# Antibody mutants against a Fic-like C-terminal domain

The target is Filamentation induced by cAMP protein Fic-like C-terminal domain-containing protein.

Target sequence: MIDEVTAVEGAPDVTDQVGTKQGLSKEQVDLLQTCVEEAPITRLMNVAGRSNRTKFRAAVLNPLLDSGLIEMTQPDSPRSPTQKYRLTALGKQILAKNKG

Starting antibody Fv, each chain numbered sequentially: VH: QVQLQQPGAELVKPGASVKLSCKASGYYAQYLHLHWVKQRPGHGLEWIGEIDIHNGKTNYNEKIQKKATLTADKSSSTAFMQLSSLTSEDSAVYYCARSVNKTVFLVWGAGTTVTVSS VL: DILLTQSPAILSVSPGERVSFSCRASQSVGESLHWYQQRTNGSPRLLIKYIDELESGIPSRFSGSGSGTDFTLSINSVESEDIANYYCQQGKKGLITFGSGTKLEIK

Folding the sequences together gives this model.
Amino acid sequence: MIDEVTAVEGAPDVTDQVGTKQGLSKEQVDLLQTCVEEAPITRLMNVAGRSNRTKFRAAVLNPLLDSGLIEMTQPDSPRSPTQKYRLTALGKQILAKNKG
Amino acid sequence: QVQLQQPGAELVKPGASVKLSCKASGYYAQYLHLHWVKQRPGHGLEWIGEIDIHNGKTNYNEKIQKKATLTADKSSSTAFMQLSSLTSEDSAVYYCARSVNKTVFLVWGAGTTVTVSS
Amino acid sequence: DILLTQSPAILSVSPGERVSFSCRASQSVGESLHWYQQRTNGSPRLLIKYIDELESGIPSRFSGSGSGTDFTLSINSVESEDIANYYCQQGKKGLITFGSGTKLEIK
Repeated sequence: MIDEVTAVEGAPDVTDQVGTKQGLSKEQVDLLQTCVEEAPITRLMNVAGRSNRTKFRAAVLNPLLDSGLIEMTQPDSPRSPTQKYRLTALGKQILAKNKG
Repeated sequence: QVQLQQPGAELVKPGASVKLSCKASGYYAQYLHLHWVKQRPGHGLEWIGEIDIHNGKTNYNEKIQKKATLTADKSSSTAFMQLSSLTSEDSAVYYCARSVNKTVFLVWGAGTTVTVSS
Repeated sequence: DILLTQSPAILSVSPGERVSFSCRASQSVGESLHWYQQRTNGSPRLLIKYIDELESGIPSRFSGSGSGTDFTLSINSVESEDIANYYCQQGKKGLITFGSGTKLEIK
């Protein structure tokens, strides 16, 4: 089943390139699954196959945070060496729909 | 993308109450945390409080909690703020805003201008 | 309560000049310090999050710096469209405070 979302009608997702629906790539789904339990950035980078921390934050991590799918366990100290990321209530809902 | 829609203006009399609305649009808008911010003419921004649309839980700035009551209608993805016992000090623009990471206001409504005039 | 004091209240500069806005917190806010621009009759607009992270779509002439209790927003070459009020904001432990604001005027 393919769901399309248009940005013009106030829908939150846009079709990006090929076959995308709900705005979640396979990489994003894998990262959400990793965040079912709290995960440090190094684990998320490993799951995504990315080694450049700055580029990973800008291109991958920040979009997930800004969409409200994941959250920091220490939101007042985003650069903390003990920082971890976990699913929000929305992230759990989105992941559950993706598994069904 | 999330958008927040507010009515432009409300004219009310002293002593009355007013209920301001902020309608969120976009997928999963019913899961948003929305904040309310007051700005009197010539003044800065003052945080009033926040509400989780999904479960109705609120968190208020204690100094103004007695003035404002926040509610939400999950089915319409709309947050409401009721201001009671209005005085001229309540004349202001009232913004709603969506936070991300609990602390960053990424999306703002256009604001509702409330004028309290006898 | 964490108070944010911005100084000066008004900055008046010529186009092309570098300008800096000061925000001082009464106690540490960690990295939960963000900057907003508000043009006349407009809504606030996020410029900088977490001290120094430029928000997508914001011109690169804007930058942020600081740590602890002292924070700075800078515009390295002011343009006429930058006429606005600028506010810092903290959100430590989910309690939100805005700074008093600094108005930027162009001579």

Every structure and binding outcome here is predicted, not measured.

## CDR-H1, CDR-H3 and CDR-L3

What's the binding verdict on H:Y31R with L:G91T? Unfavorable: much weaker predicted binding. In the parent, H:Tyr31 (H: marks the heavy chain, L: the light, and no prefix the target) packs against helical Leu90 and Gln93 and hydrogen-bonds to Gln93, while L:Gly91 grazes Asp76. The mutant has no reliable pose, so contacts cannot explain the drop.

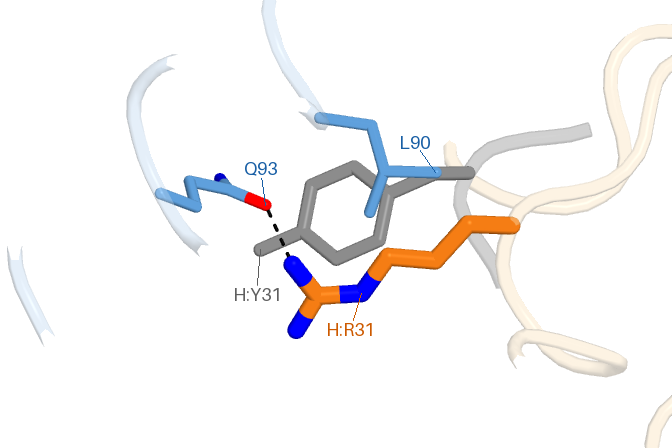
H:Y31R beside Leu90 and Gln93, with the old side chain gray, the new one orange and target residues blue. These views use one predicted model apiece and draw its polar contacts as dashes; only those that persist from model to model count as bonds in the text.

What does H:Y31R do alongside L:G91S and L:K92Y? Nothing notable; predicted binding holds steady and the parent stays. The pose shifts, and H:Arg31 keeps Leu90 but loses Gln93. L:Ser91 still grazes Asp76 and L:Tyr92 packs against it as lysine did. A new hydrogen bond from L:Ser32 to Asp76 may help offset the loss.

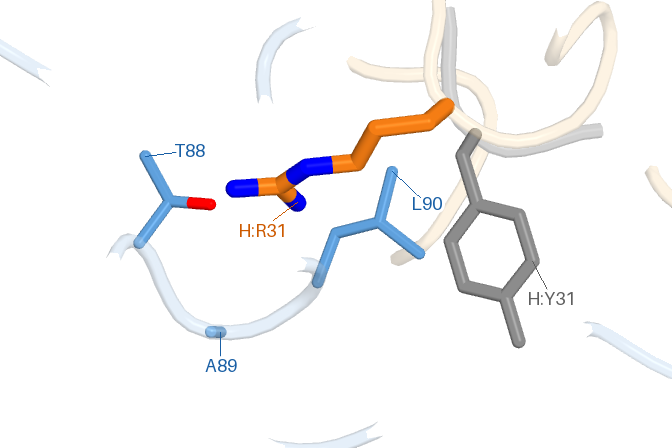
H:Y31R near Thr88, Ala89 and Leu90, with the old binder laid onto the new pose.

Are H:R98L, H:V100F and L:D52P worth making? Probably not; binding is predicted to fall sharply, with no credible pose. In the parent, H:Arg98 hydrogen-bonds to the backbone of Asp66 and Ser67, H:Val100 packs against Asp66, and L:Asp52 forms a salt bridge with Arg79. Leucine and proline side chains cannot supply those polar bonds, which may contribute.

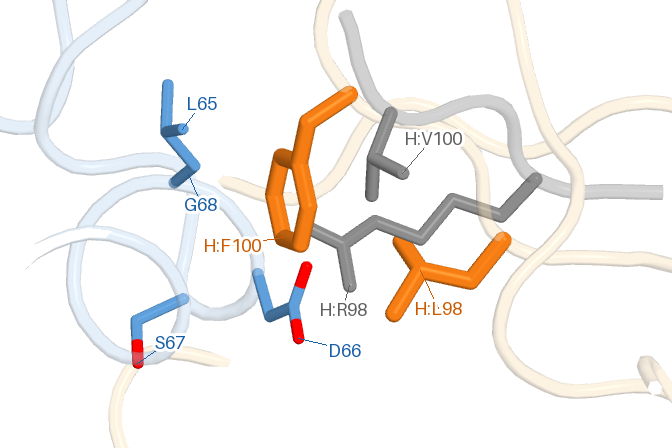
H:V100F and H:R98L beside Leu65, Asp66, Ser67 and Gly68.

Is binding impaired by H:S99D with L:K93N? No, it is predicted to be preserved, and the parent stays. Neither residue at H:99 steadily contacts the target. L:Asn93 keeps the hydrogen bond to Asp76, which uses the antibody's backbone and so need not depend on lysine. H:Arg98 loses its bond to Ser67.

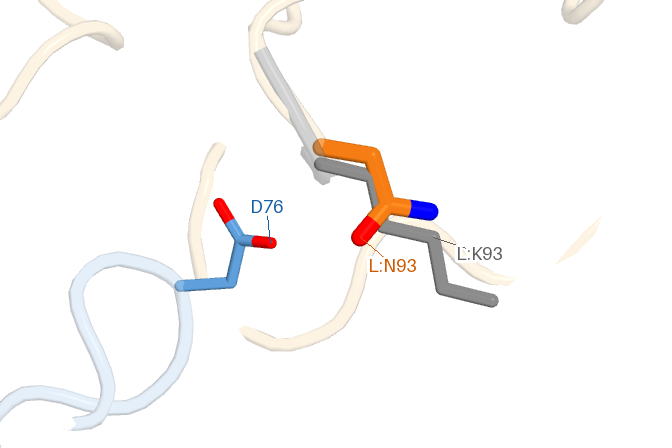
L:K93N beside Asp76.

## The strand at Ile70 to Met72 and the neighboring helices

What's the verdict on H:H54L, H:N101Q and L:K93R? Favorable: much stronger predicted binding, making this mutant the parent. H:Asn101 only packed against Met72. Glutamine, one carbon longer, hydrogen-bonds to the backbone of Leu65, Ile70 and Met72 and packs against Leu65, Glu71 and Met72. H:Leu54 brushes Ala89, where histidine had no steady contact, and L:Arg93 keeps the backbone bond. Elsewhere, H:Val2 and H:Tyr27 engage Val18, while H:Arg98 and H:Leu106 release Asp66. Glutamine's reach is a plausible cause, but no mutant isolates it.

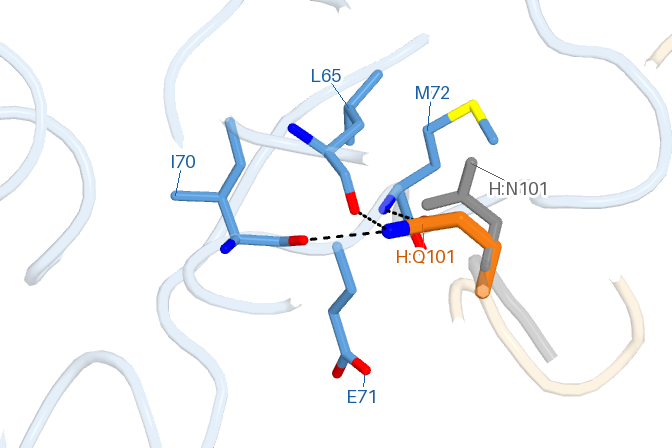
H:N101Q with Leu65, Ile70, Glu71 and Met72.

What do H:V100Y, L:K49R and L:R93Q do to binding? Little is predicted to change, so the parent stays. Each keeps its predecessor's role: H:Tyr100 packs against Asp66, framework L:Arg49 forms the salt bridge to it, and L:Gln93 bonds to Asp76 through its backbone. The shifted pose trades Val18 contacts for more at Asp66.

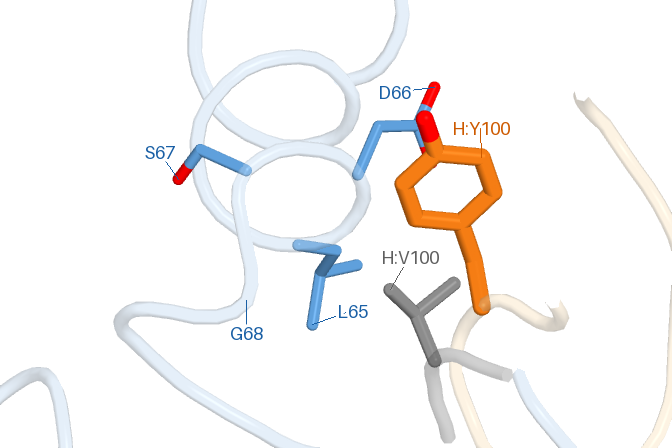
H:V100Y beside Leu65, Asp66, Ser67 and Gly68.

Would H:Y31H with H:K102M pay off? Probably not; a large loss of binding is predicted. H:Tyr31 now covers Ala89, Leu90 and Gln93, whereas the smaller histidine keeps only Leu90 in a shifted pose. Methionine removes a positive charge near Arg86 but makes no steady contact, so any relief from repulsion appears insufficient.

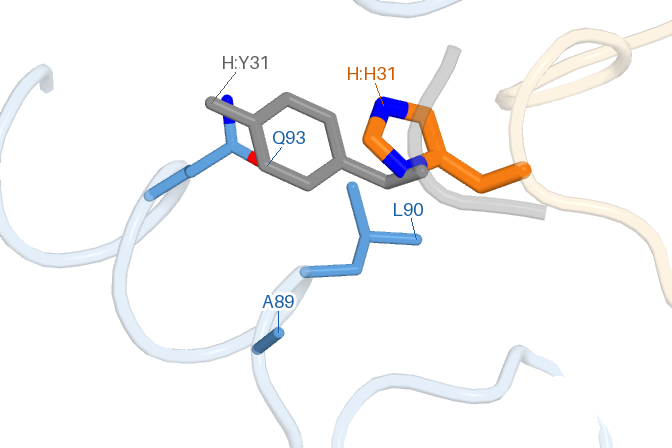
H:Y31H beside Ala89, Leu90 and Gln93.

## The acidic residues Asp76 and Asp66

Is binding impaired by L:G30N with L:E55Q? Not at all; it is predicted to improve, and this mutant becomes the parent. In CDR-L1, asparagine packs against Asp76, which glycine only grazed. In CDR-L2, neutral glutamine replaces a negative charge close to Asp66, presumably easing repulsion. H:Leu106 regains Asp66 and L:Ser32 packs against Asp76. Either mutation could drive the gain.

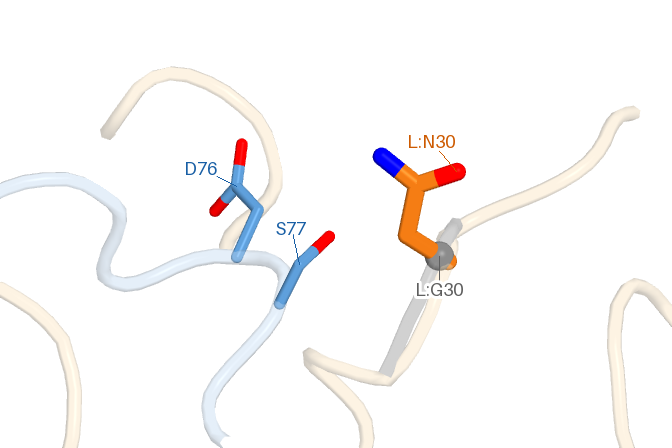
L:G30N beside Asp76 and Ser77.

What's the verdict on L:E31W with L:Q55E? Unfavorable: far weaker binding is expected. Tryptophan packs against Pro78 and Arg79 but loses the backbone-to-backbone hydrogen bond L:Glu31 made with Asp76. L:Ser32, L:Lys92 and L:Arg93 also lose Asp76, suggesting that the bulky ring unseats this loop. Meanwhile, the negative charge returns beside Asp66.

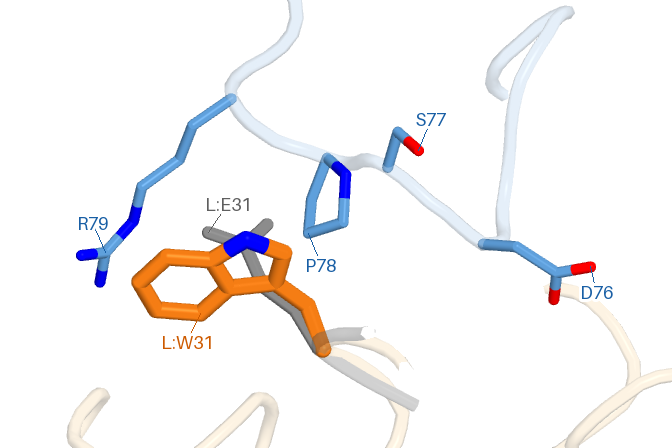
L:E31W with Asp76, Ser77, Pro78 and Arg79.

## The Leu90 helix and the loop from Asp76 to Arg79

What does H:Y31R do when paired with H:V100T? It greatly weakens predicted binding. Arginine keeps Leu90 and the Gln93 hydrogen bond but loses packing against Ala89 and Gln93. Threonine swaps valine's Asp66 packing for a hydrogen bond to the Leu65 backbone, and the shifted pose loses Val18 contacts. H:Arg31 was tolerated earlier, so its effect seems to depend on context.

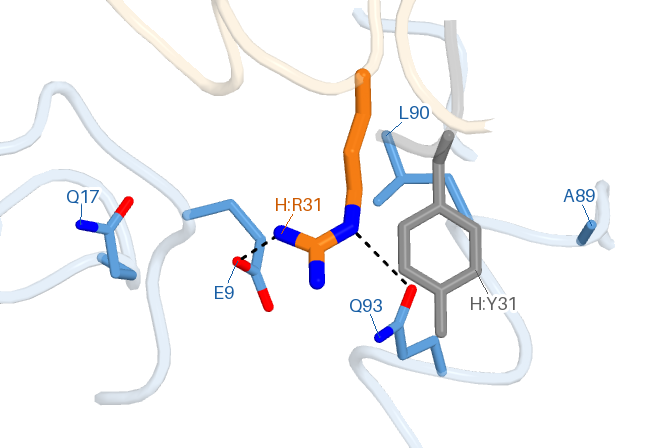
H:Y31R with Glu9, Gln17, Ala89, Leu90 and Gln93.

Is H:Y31H with L:Y50S worth making? Probably not; binding is predicted to fall steeply. Histidine again holds only Leu90. L:Tyr50 lay against Met72 and Pro78, nonpolar partners suited to an aromatic ring, whereas serine just brushes Pro78. Lost packing at both sites is a likely explanation.

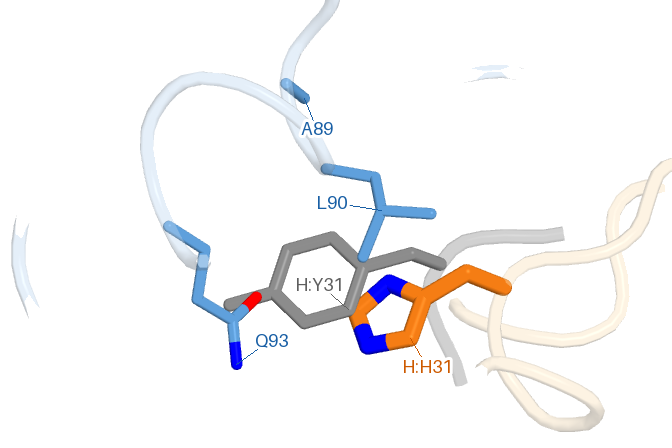
H:Y31H near Ala89, Leu90 and Gln93.

Is binding impaired by H:V100F, L:D52T and L:K92G? Yes, severely, in the prediction, and no dependable pose emerges. Threonine lacks the charge that paired with Arg79, and glycine has no side chain to rest against Asp76. Bulk at H:100, beside Asp66, is a less convincing cause, since tyrosine was tolerated there.

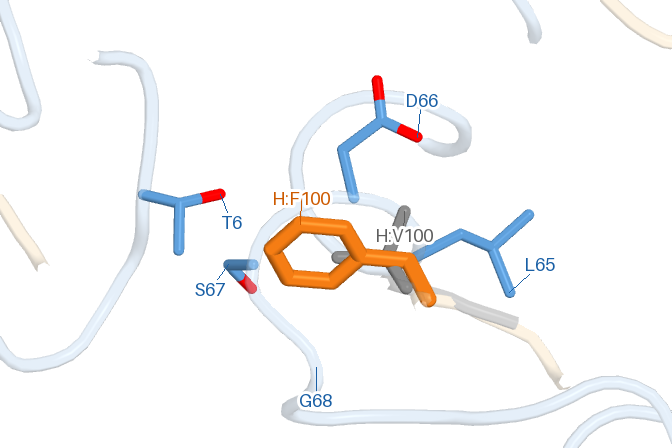
H:V100F with Thr6, Leu65, Asp66, Ser67 and Gly68.

What's the verdict on H:Y31N with L:G91R? Unfavorable: much weaker modelled binding. L:Arg91 gains a salt bridge to Asp76, which glycine only grazed. However, H:Asn31 merely brushes Thr88 and Leu90, and the pose shifts away from Val18. The new charge pair apparently cannot make up for the lost packing.

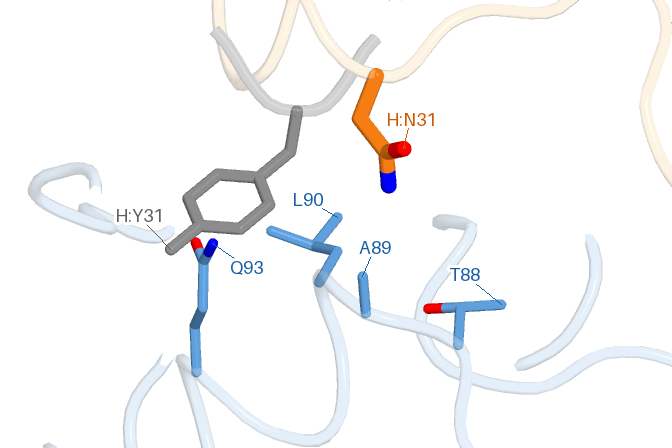
H:Y31N near Thr88, Ala89, Leu90 and Gln93.

What do L:S32Y and L:D52N do to binding? They are predicted to weaken it greatly, leaving no trustworthy pose. Tyrosine may crowd Asp76, where the small serine fitted. Asparagine keeps roughly the shape of L:Asp52 but not its charge, so the Arg79 salt bridge is another suspect.

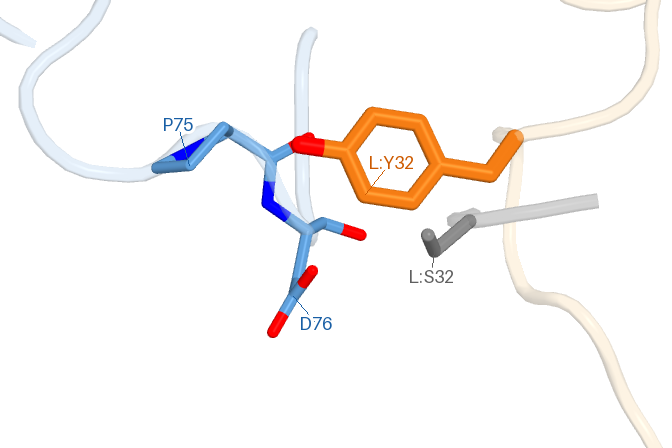
L:S32Y beside Pro75 and Asp76.

## The heavy chain at Ser67 and Lys21

Would H:Y31H, H:R98Y and H:L106P be worthwhile? Probably not; a large drop in binding is expected. This time histidine keeps Leu90 and Gln93, hydrogen bond included, which points toward the CDR-H3 mutations. H:Tyr98 only grazes Ser67, losing arginine's bond to its backbone, and H:Pro106 gives up leucine's packing against Asp66. Proline may also distort the loop.

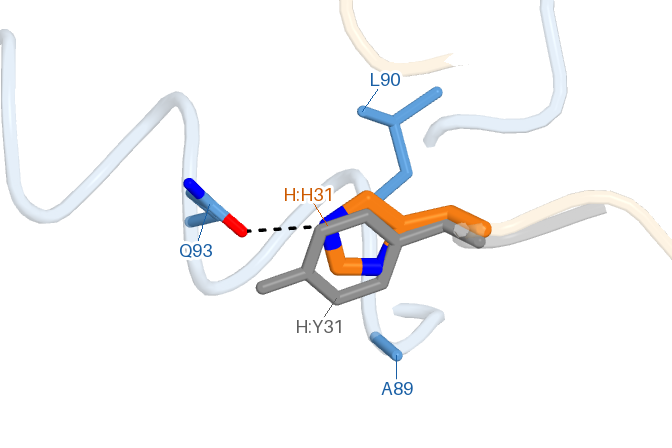
H:Y31H with Ala89, Leu90 and Gln93.

Is binding impaired by H:Y27W with L:E31I? Yes, heavily, by prediction. H:Tyr27 packed against Gly19 and Lys21 and hydrogen-bonded to Lys21; tryptophan lies instead against Gln93, Ile94 and Lys97. L:Ile31, like tryptophan before it, packs against Pro78 and Arg79 but loses the Asp76 backbone bond. L:Asn30, L:Ser32 and L:Lys92 lose Asp76 too.

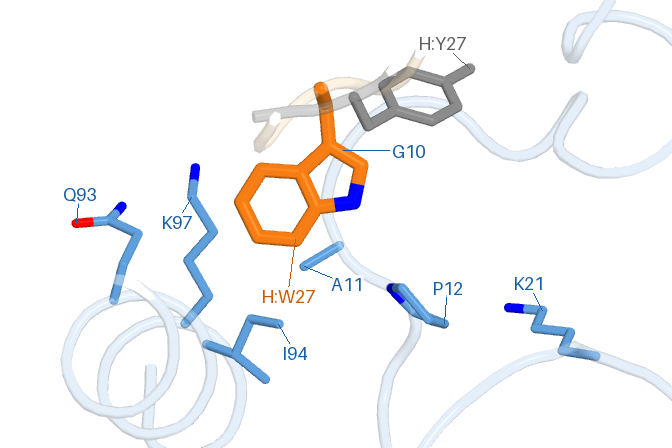
H:Y27W with Gly10, Ala11, Pro12, Lys21, Gln93, Ile94 and Lys97.

## What the target wants

The best design carries H:H54L, H:N101Q, L:G30N, L:E55Q and L:K93R, and is predicted to bind far more strongly than the start.

Final sequence: VH: QVQLQQPGAELVKPGASVKLSCKASGYYAQYLHLHWVKQRPGHGLEWIGEIDILNGKTNYNEKIQKKATLTADKSSSTAFMQLSSLTSEDSAVYYCARSVQKTVFLVWGAGTTVTVSS VL: DILLTQSPAILSVSPGERVSFSCRASQSVNESLHWYQQRTNGSPRLLIKYIDELQSGIPSRFSGSGSGTDFTLSINSVESEDIANYYCQQGKRGLITFGSGTKLEIK

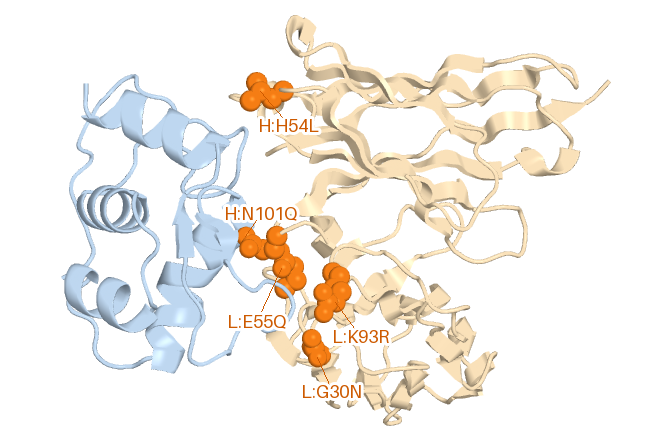
The final complex, with the target pale blue, the binder pale orange and side chains that differ from the start as orange spheres.

Though every mutant combines mutations, the predictions favor a consistent arrangement. Glutamine at H:101 reaches the backbone of Leu65, Ile70 and Met72. Tyrosines at H:28 and H:31 cover the Leu90 helix, H:Tyr27 holds Lys21, and L:Tyr50 lies against Met72 and Pro78. Around Asp66, they favor a positive residue at L:49, a neutral one at L:55, leucine at H:106 and arginine at H:98 bonding to neighboring Ser67.

At the Asp76 loop, they favor L:Asn30, L:Glu31 and a small L:Ser32, with acidic L:52 and L:53 facing Arg79. L:93 tolerates several polar side chains, probably because its backbone makes the bond.

The predictions disfavor mutants that remove the charge at L:52, put a hydrophobic residue at L:31, shrink the rings at H:31 or L:50, or place an acid beside Asp66.